Clp protease adapter proteins such as ClpS present a binder with a mixed surface. The site here, on ClpS from Hyellaceae, is built from helices whose exposed faces carry methionines, valines and prolines, with an acid, a histidine and asparagines set among them. The greasy part rewards close packing, but the polar groups lose water when they are covered and may need something in return. The binder was an 85-residue miniprotein that met this surface with its first strand and first helix. Everything below, structures and shifts in binding alike, was computed; nothing was measured, and whether any of these designs truly binds is unknown.

Target, ClpS: MGTSVIDKSSTSTVSKHAPRYKVLLHNDDVNPMEYVVQVLMQTIGGMTPPQAVNIMMETHNSGVGLVITCALEHAEFYAETLCNSGLTSTIEADD
Starting binder: SKETMNLKLKVKSLKEVYEVFVIVLLLVGIPVDIDEDEVSNDPEIMSETMKEYVKKKNPNVEFDMDVVKDGDGYDISIYIEVDDD

Co-folded model of the target and the binder:
């Protein structure tokens, strides 16, 4: 029994993918903004400075920012690493 | 070292424009010693002051910045190009 593919050619094409998880960063008053940016770039491979600045500002302005959406194992690793760096991070399923 | 950076984002105050400016320059290795009080409360003058500051201290860095009021906030566009060392 292989992977099933959901195909709704009558309305749209839908591909089945592995479950994804959002890695969220929560605002705090302790860490300087530049530290948050540096930690994001160190933790997420391939994250650019503009991306990190935007995530930091979203977190600052809205209380929560979306860092990345990825497979559970990576999401758990990223959230744990961000927390070990002194930031506040959680994961949640991506509907 | 990076060759170019392009950044576009929205902020809610001119204070946040200044904060983003400082962070961006720090990321490319340019320390900022101009105080927020010295950078104007007018978006156009602020942008000109920031461009002059970077050019004066770092003539080999290409820096451009636009700050445009949009509703009750500001749209920022920053371009920076740094020579490889």
């Amino acid at each position: 029994m292989g992977t099933s593919v959901i195909d709704k050619s009558s309305t749209s094409t839908v591909s089945k993918h592995a479950p994804r998880y959002k890695v969220l960063l929560h605002n705090d008053d302790v860490n300087p903004m530049e530290y948050v940016v540096q930690v994001l770039m160190q933790t997420i491979g391939g994250m650019t400075p503009p991306q990190a600045v935007n995530i930091m500002m979203e977190t600052h302005n809205s209380g929560v920012g979306l860092v990345i959406t990825c497979a559970l194992e990576h999401a758990e690793f990223y959230a744990e690493t961000l927390c070990n760096s002194g930031l506040t991070s959680t994961i949640e399923a991506d509907d | 070292s990076k060759e170019t950076m392009n950044l576009k984002l929205k902020v809610k105050s001119l204070k946040e424009v200044y904060e983003v400016f400082v962070i961006v320059l720090l990321l490319v290795g340019i320390p900022v010693d101009i105080d927020e009080d010295e950078v104007s409360n007018d978006p156009e003058i602020m942008s000109e002051t920031m461009k002059e500051y970077v050019k004066k201290k770092n003539p080999n860095v290409e820096f451009d910045m636009d700050v445009v009021k949009d509703g009750d906030g500001y749209d920022i566009s920053i371009y920076i190009e740094v020579d490889d060392d």

In the starting model, binder residues M5, L7, L9 and V11 on strand 1 lay against target residues P49, P50, V53 and M57. From helix 1, V20 reached M57, I23 met M33, L26 met E34, and L27 sat on V37 and P49. Each variant below changed the best design so far, which I call the baseline.

The first variant carried L26R. L26, on helix 1 of the binder, had rested its greasy side chain against the target's acidic E34. Grafting L26R onto the baseline was predicted to improve its grip on the target by a large margin, so R26 was carried forward. The new side chain formed a salt bridge with E34. The likely reason is charge: arginine offers a carboxylate a partner, which leucine cannot.

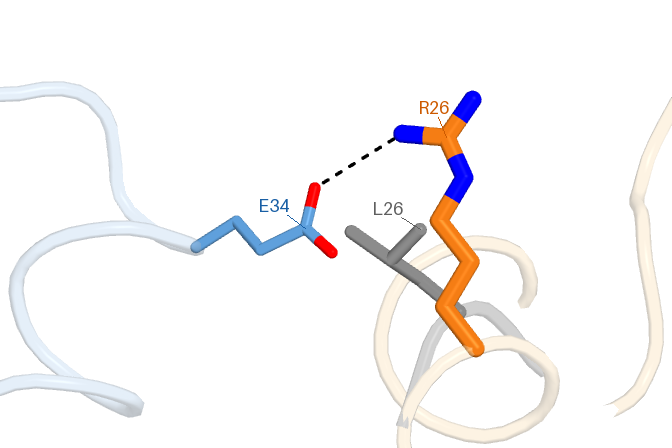
Close-up of L26R beside target residue E34, with the old side chain in gray, the new one in orange and the target in blue. Here and below, any dashes link polar atoms that lie close in one sampled model; the text counts only contacts that most of the models share.

Next came L27I, one residue along the same helix. L27 had packed against V37 and P49 of the target. In silico, L27I should lower affinity for the target, a plain loss, and the baseline kept its leucine. I27 still met P49 but no longer V37. Isoleucine is just as greasy and much the same size, so the difference probably lies in its branched shape, which seems to suit this spot less well.

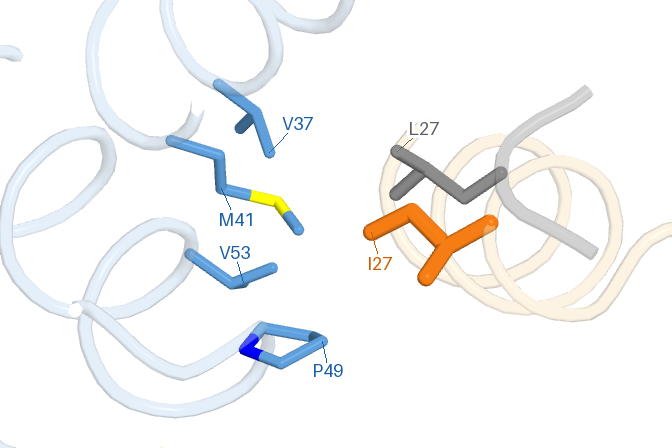
Close-up of L27I with target residues V37, M41, P49 and V53.

The following variant tested N6I on strand 1. N6 had only grazed the target's P50. The short version for N6I: likely no change, and N6 stayed. The isoleucine grazed P50 just as lightly. A greasier side chain probably gains little where it has so little of the target to cover.

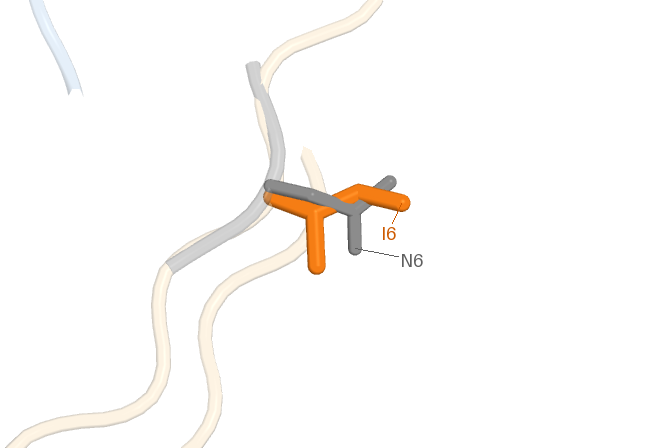
Close-up of N6I, where no target residue is close enough to be drawn.

R26Y returned to the helix position facing E34, where the baseline's arginine held its salt bridge. Grafting R26Y onto the baseline was predicted to loosen its grip on the target badly, and R26 stayed. The model did not settle on a trustworthy placement for the tyrosine, so there are no new contacts to interpret. What is certain is that tyrosine lacks arginine's positive charge, and losing that match to E34 probably accounts for at least part of the drop.

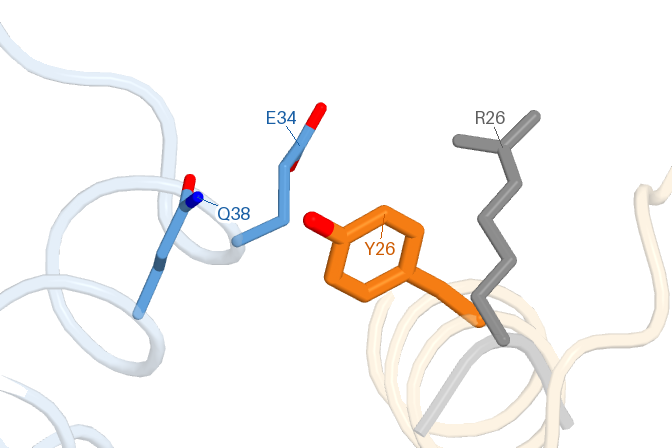
Close-up of R26Y with target residues E34 and Q38.

E19K reversed a charge on helix 1. E19 had brushed the target's M33 without much contact. In silico, E19K should not alter affinity for the target, and E19 was kept. The lysine did pack against M33, presumably through the greasy part of its long chain, but the extra contact brought no predicted gain.

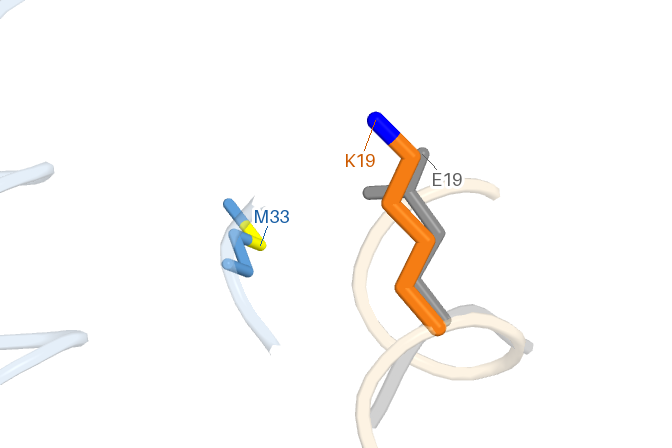
Close-up of E19K with target residue M33.

K8R swapped one positive side chain for another on strand 1, where K8 had skimmed the target's N54. The short version for K8R: likely no change, so the lysine remained. R8 touched N54 just as faintly. With the charge preserved and so little contact to alter, a flat result is unsurprising.

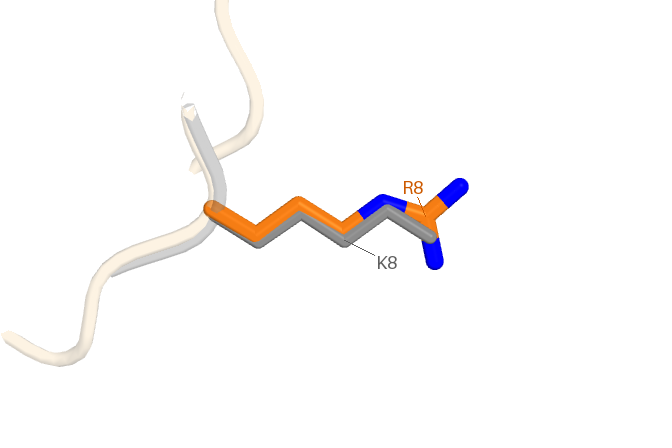
Close-up of K8R, where no target residue is close enough to be drawn.

Two mutations came together in V11L+K12S, at the end of strand 1 and in the loop after it. V11 had packed on the target's M57, and K12 on N61. Grafting V11L+K12S onto the baseline was predicted to loosen its grip on the target severely, and neither mutation was kept. L11 still covered M57, while S12 lost any steady contact with the target. The short serine probably cannot reach N61 as lysine did, but the pair was tested only together, so the larger leucine may share the blame.

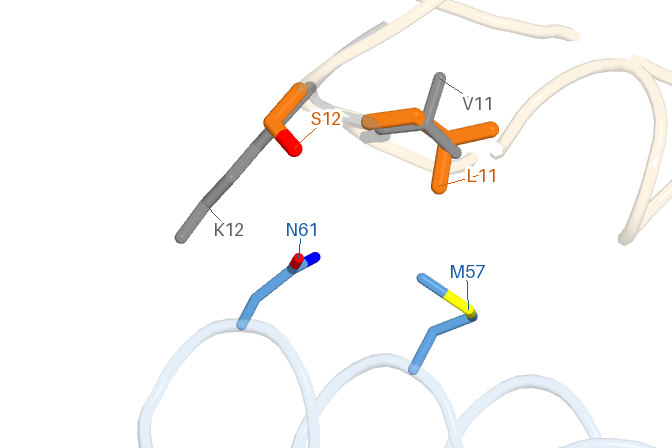
Close-up of V11L+K12S with target residues M57 and N61.

L7I+K12Q was another pair. In the baseline, L7 on strand 1 packed on P50 and V53 of the target, and K12 lay against N61. In silico, L7I+K12Q should lower affinity for the target, a plain loss, and both original residues stayed. Yet I7 kept both of its neighbors, and Q12 still packed on N61 while adding a hydrogen bond to it. The contacts do not explain the decline, and the pair cannot be untangled.

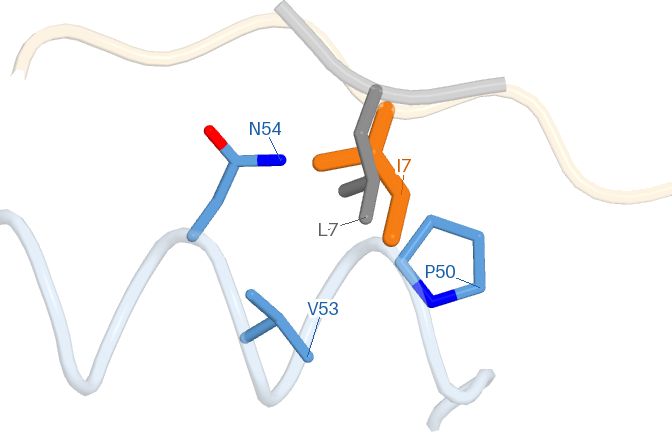
Close-up of L7I with target residues P50, V53 and N54.

M5W changed the strand 1 residue that sat on the target's two prolines, P49 and P50. The short version for M5W: likely better binding, by a plain margin, and W5 joined R26 in the baseline. The tryptophan packed on the same two prolines. Its broad aromatic face probably covers them more fully than methionine's slim, flexible chain.

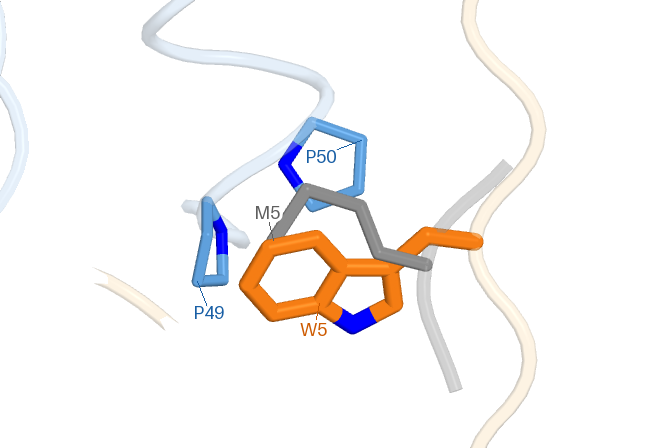
Close-up of M5W with target residues P49 and P50.

L9V trimmed a residue in the middle of strand 1. L9 had packed on V53, N54 and M57 of the target. Grafting L9V onto the baseline was predicted to loosen its grip on the target, a plain loss, and L9 was retained. V9 held on to M57 but gave up V53 and N54. The simplest reading is size: valine is shorter than leucine and covers less.

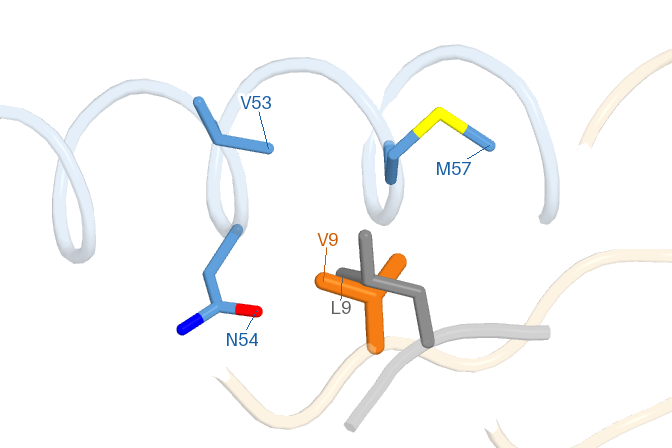
Close-up of L9V with target residues V53, N54 and M57.

L27H revisited the helix position whose leucine packed on the target's V37 and P49. In silico, L27H should lower affinity for the target by a wide margin, and the leucine stayed. H27 kept P49 and met M41, but lost V37. Histidine is more polar than leucine, which probably makes it a poor fit for so greasy a neighborhood.

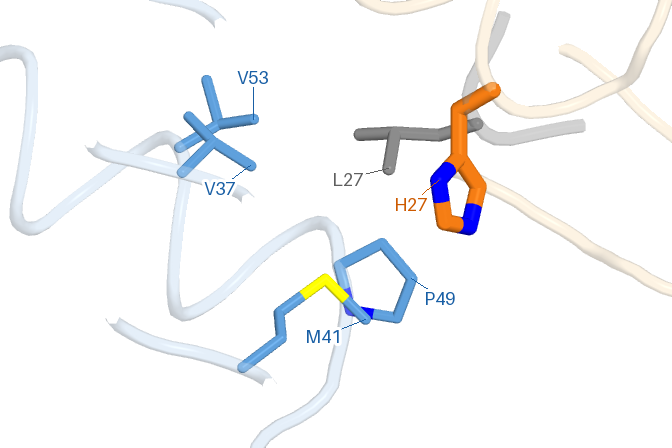
Close-up of L27H with target residues V37, M41, P49 and V53.

K10P+L27A joined a strand mutation to a helix one. K10 made a hydrogen bond to the target's N61 through its backbone, and L27 packed on V37 and P49. The short version for K10P+L27A: likely much worse binding, so neither was adopted. The backbone bond at position 10 was still present in the model, but A27 touched only P49. Elsewhere, L7 lost P50, and L9 lost both V53 and N54. Alanine's small side chain probably leaves part of the greasy surface uncovered, though the proline's share in the loss cannot be separated.

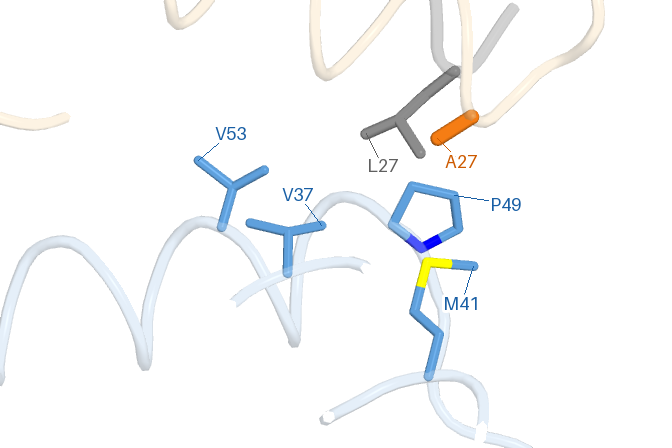
Close-up of L27A with target residues V37, M41, P49 and V53.

W5I put a smaller, branched side chain where the baseline's tryptophan covered P49 and P50. Grafting W5I onto the baseline was predicted to loosen its grip on the target, a plain loss, and W5 stayed. I5 still packed on both prolines. Around it, L9 lost V53 and N54 and E16 lost M33, while E19 gained M33. Isoleucine has neither the size nor the aromatic face of tryptophan, which likely matters more here than simply touching the prolines.

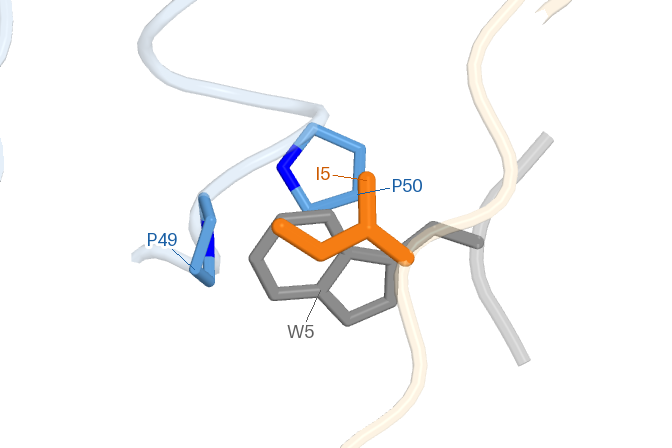
Close-up of W5I with target residues P49 and P50.

I23F enlarged a greasy residue on helix 1. I23 had packed on the target's M33 and E34. In silico, I23F should lower affinity for the target by a large amount, and the isoleucine was kept. The phenylalanine had no reliably predicted placement, so its contacts cannot be read. Its bulk may simply not fit where isoleucine did, but that remains a guess.

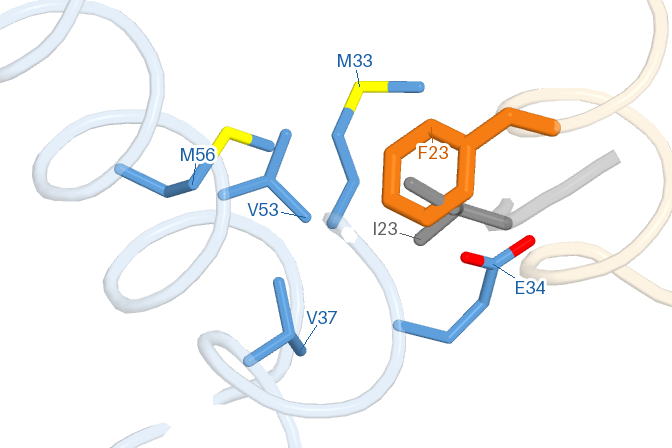
Close-up of I23F with target residues M33, E34, V37, V53 and M56.

K56E reversed a charge on helix 2, where K56 had no steady contact with the target. The short version for K56E: likely no change, and K56 stayed. The glutamate made no steady contact either. This position appears to lie too far from the site for its charge to matter much.

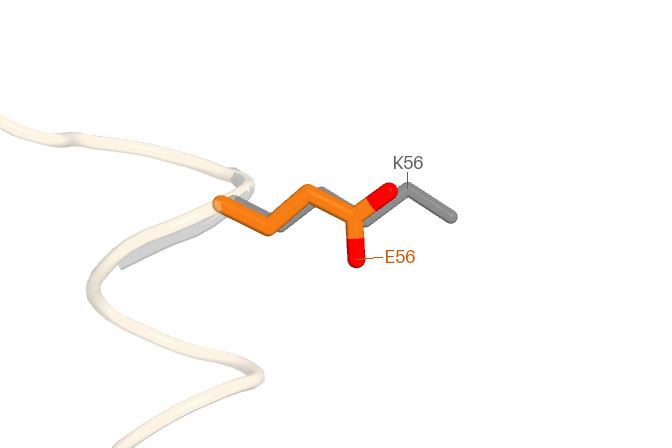
Close-up of K56E, where no target residue is close enough to be drawn.

K8H tried a third side chain at position 8 on strand 1, where the lysine skimmed the target's N54. Grafting K8H onto the baseline was predicted to leave its grip on the target unchanged, so K8 remained. H8 had the same faint contact with N54. Like the arginine before it, the histidine changed a side chain that does little at the interface.

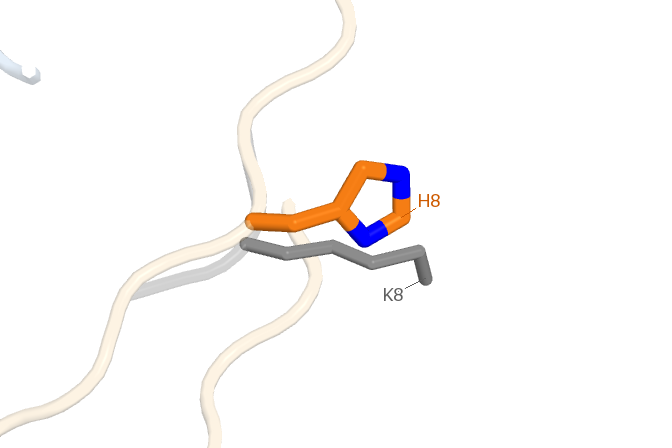
Close-up of K8H, where no target residue is close enough to be drawn.

L27V shortened the helix 1 leucine that packed on V37 and P49 of the target. In silico, L27V should lower affinity for the target sharply, and L27 was kept. V27 stayed on P49 but lost V37. Valine is greasy but smaller than leucine, so it probably fills less of the space between them.

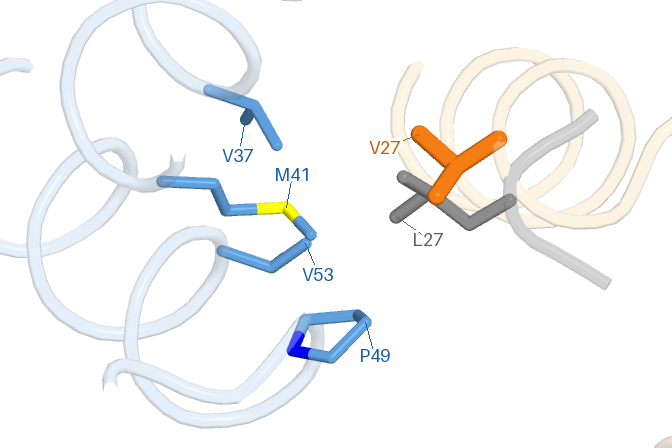
Close-up of L27V with target residues V37, M41, P49 and V53.

V11A+E16D shortened two side chains at once. V11, on strand 1, had packed on the target's M57; E16, on helix 1, had packed on M33 and made a hydrogen bond to H60. The short version for V11A+E16D: likely better binding, by a plain margin, and both mutations entered the baseline. A11 only brushed M57 and N61, while D16 kept the bond to H60 but not the contact with M33. Nearby, E19 now packed on M33, and the side chain of K12 formed a hydrogen bond to the backbone of N61. The smaller residues may have let their neighbors settle better, but neither mutation was tested alone.

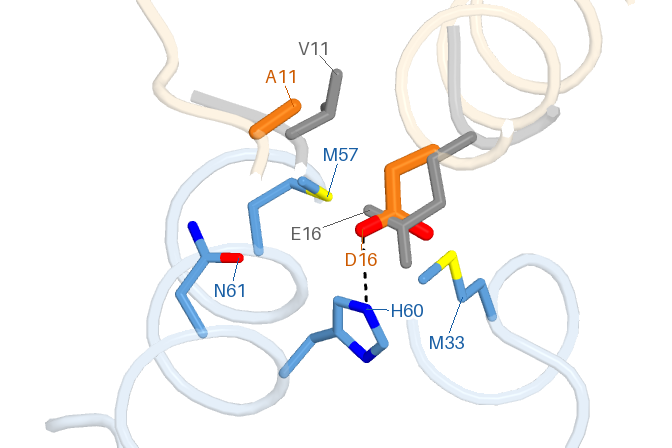
Close-up of V11A+E16D with target residues M33, M57, H60 and N61.

E3T replaced a charged residue near the start of strand 1. E3 had no steady contact with the target. Grafting E3T onto the baseline was predicted to leave its grip on the target unchanged, and E3 stayed. T3 made no steady contact either, so there was little at the interface for the mutation to disturb.

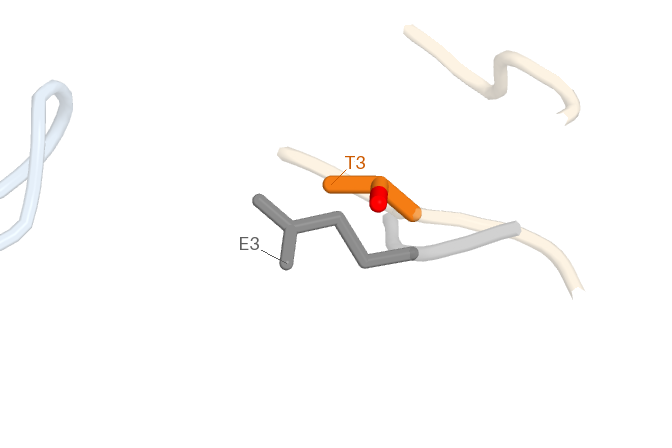
Close-up of E3T, where no target residue is close enough to be drawn.

The best design overall was therefore the starting binder with L26R, M5W, V11A and E16D, predicted to bind far better than the start, with a confidently modelled interface.

Final binder: SKETWNLKLKAKSLKDVYEVFVIVLRLVGIPVDIDEDEVSNDPEIMSETMKEYVKKKNPNVEFDMDVVKDGDGYDISIYIEVDDD

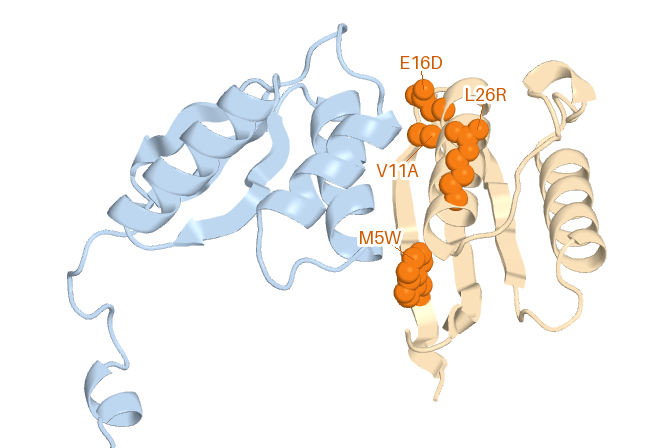
The whole final complex, with the target in pale blue, the binder in pale orange and the side chains that differ from the start as orange spheres.

What the predictions favor on this target is a greasy core with a few well-matched polar contacts. Position 27 wants leucine, set against V37, M41 and P49 in the final model: isoleucine, valine and histidine all did worse, as did alanine when paired with K10P, and all four lost V37. Position 5 wants a broad aromatic side chain over P49 and P50; tryptophan outdid both methionine and isoleucine. Position 9 wants leucine's reach across V53, N54 and M57, and position 23 favors isoleucine over phenylalanine.

Position 26 wants a positive charge facing E34, since arginine outperformed both leucine and tyrosine. Around H60 and N61 the lessons are softer. D16 and K12 hydrogen bond there in the final model, and a small residue at position 11 looks acceptable, but the evidence comes from paired mutations. The same doubt covers L7, whose replacement was tried only alongside K12Q.

The things to avoid are trimming or adding polarity at position 27, giving up the charge at 26, and assuming that a preserved contact means preserved affinity. Positions 3, 6, 8, 19 and 56 tolerated the changes tried, so they offer room to adjust other properties, with little predicted effect on binding.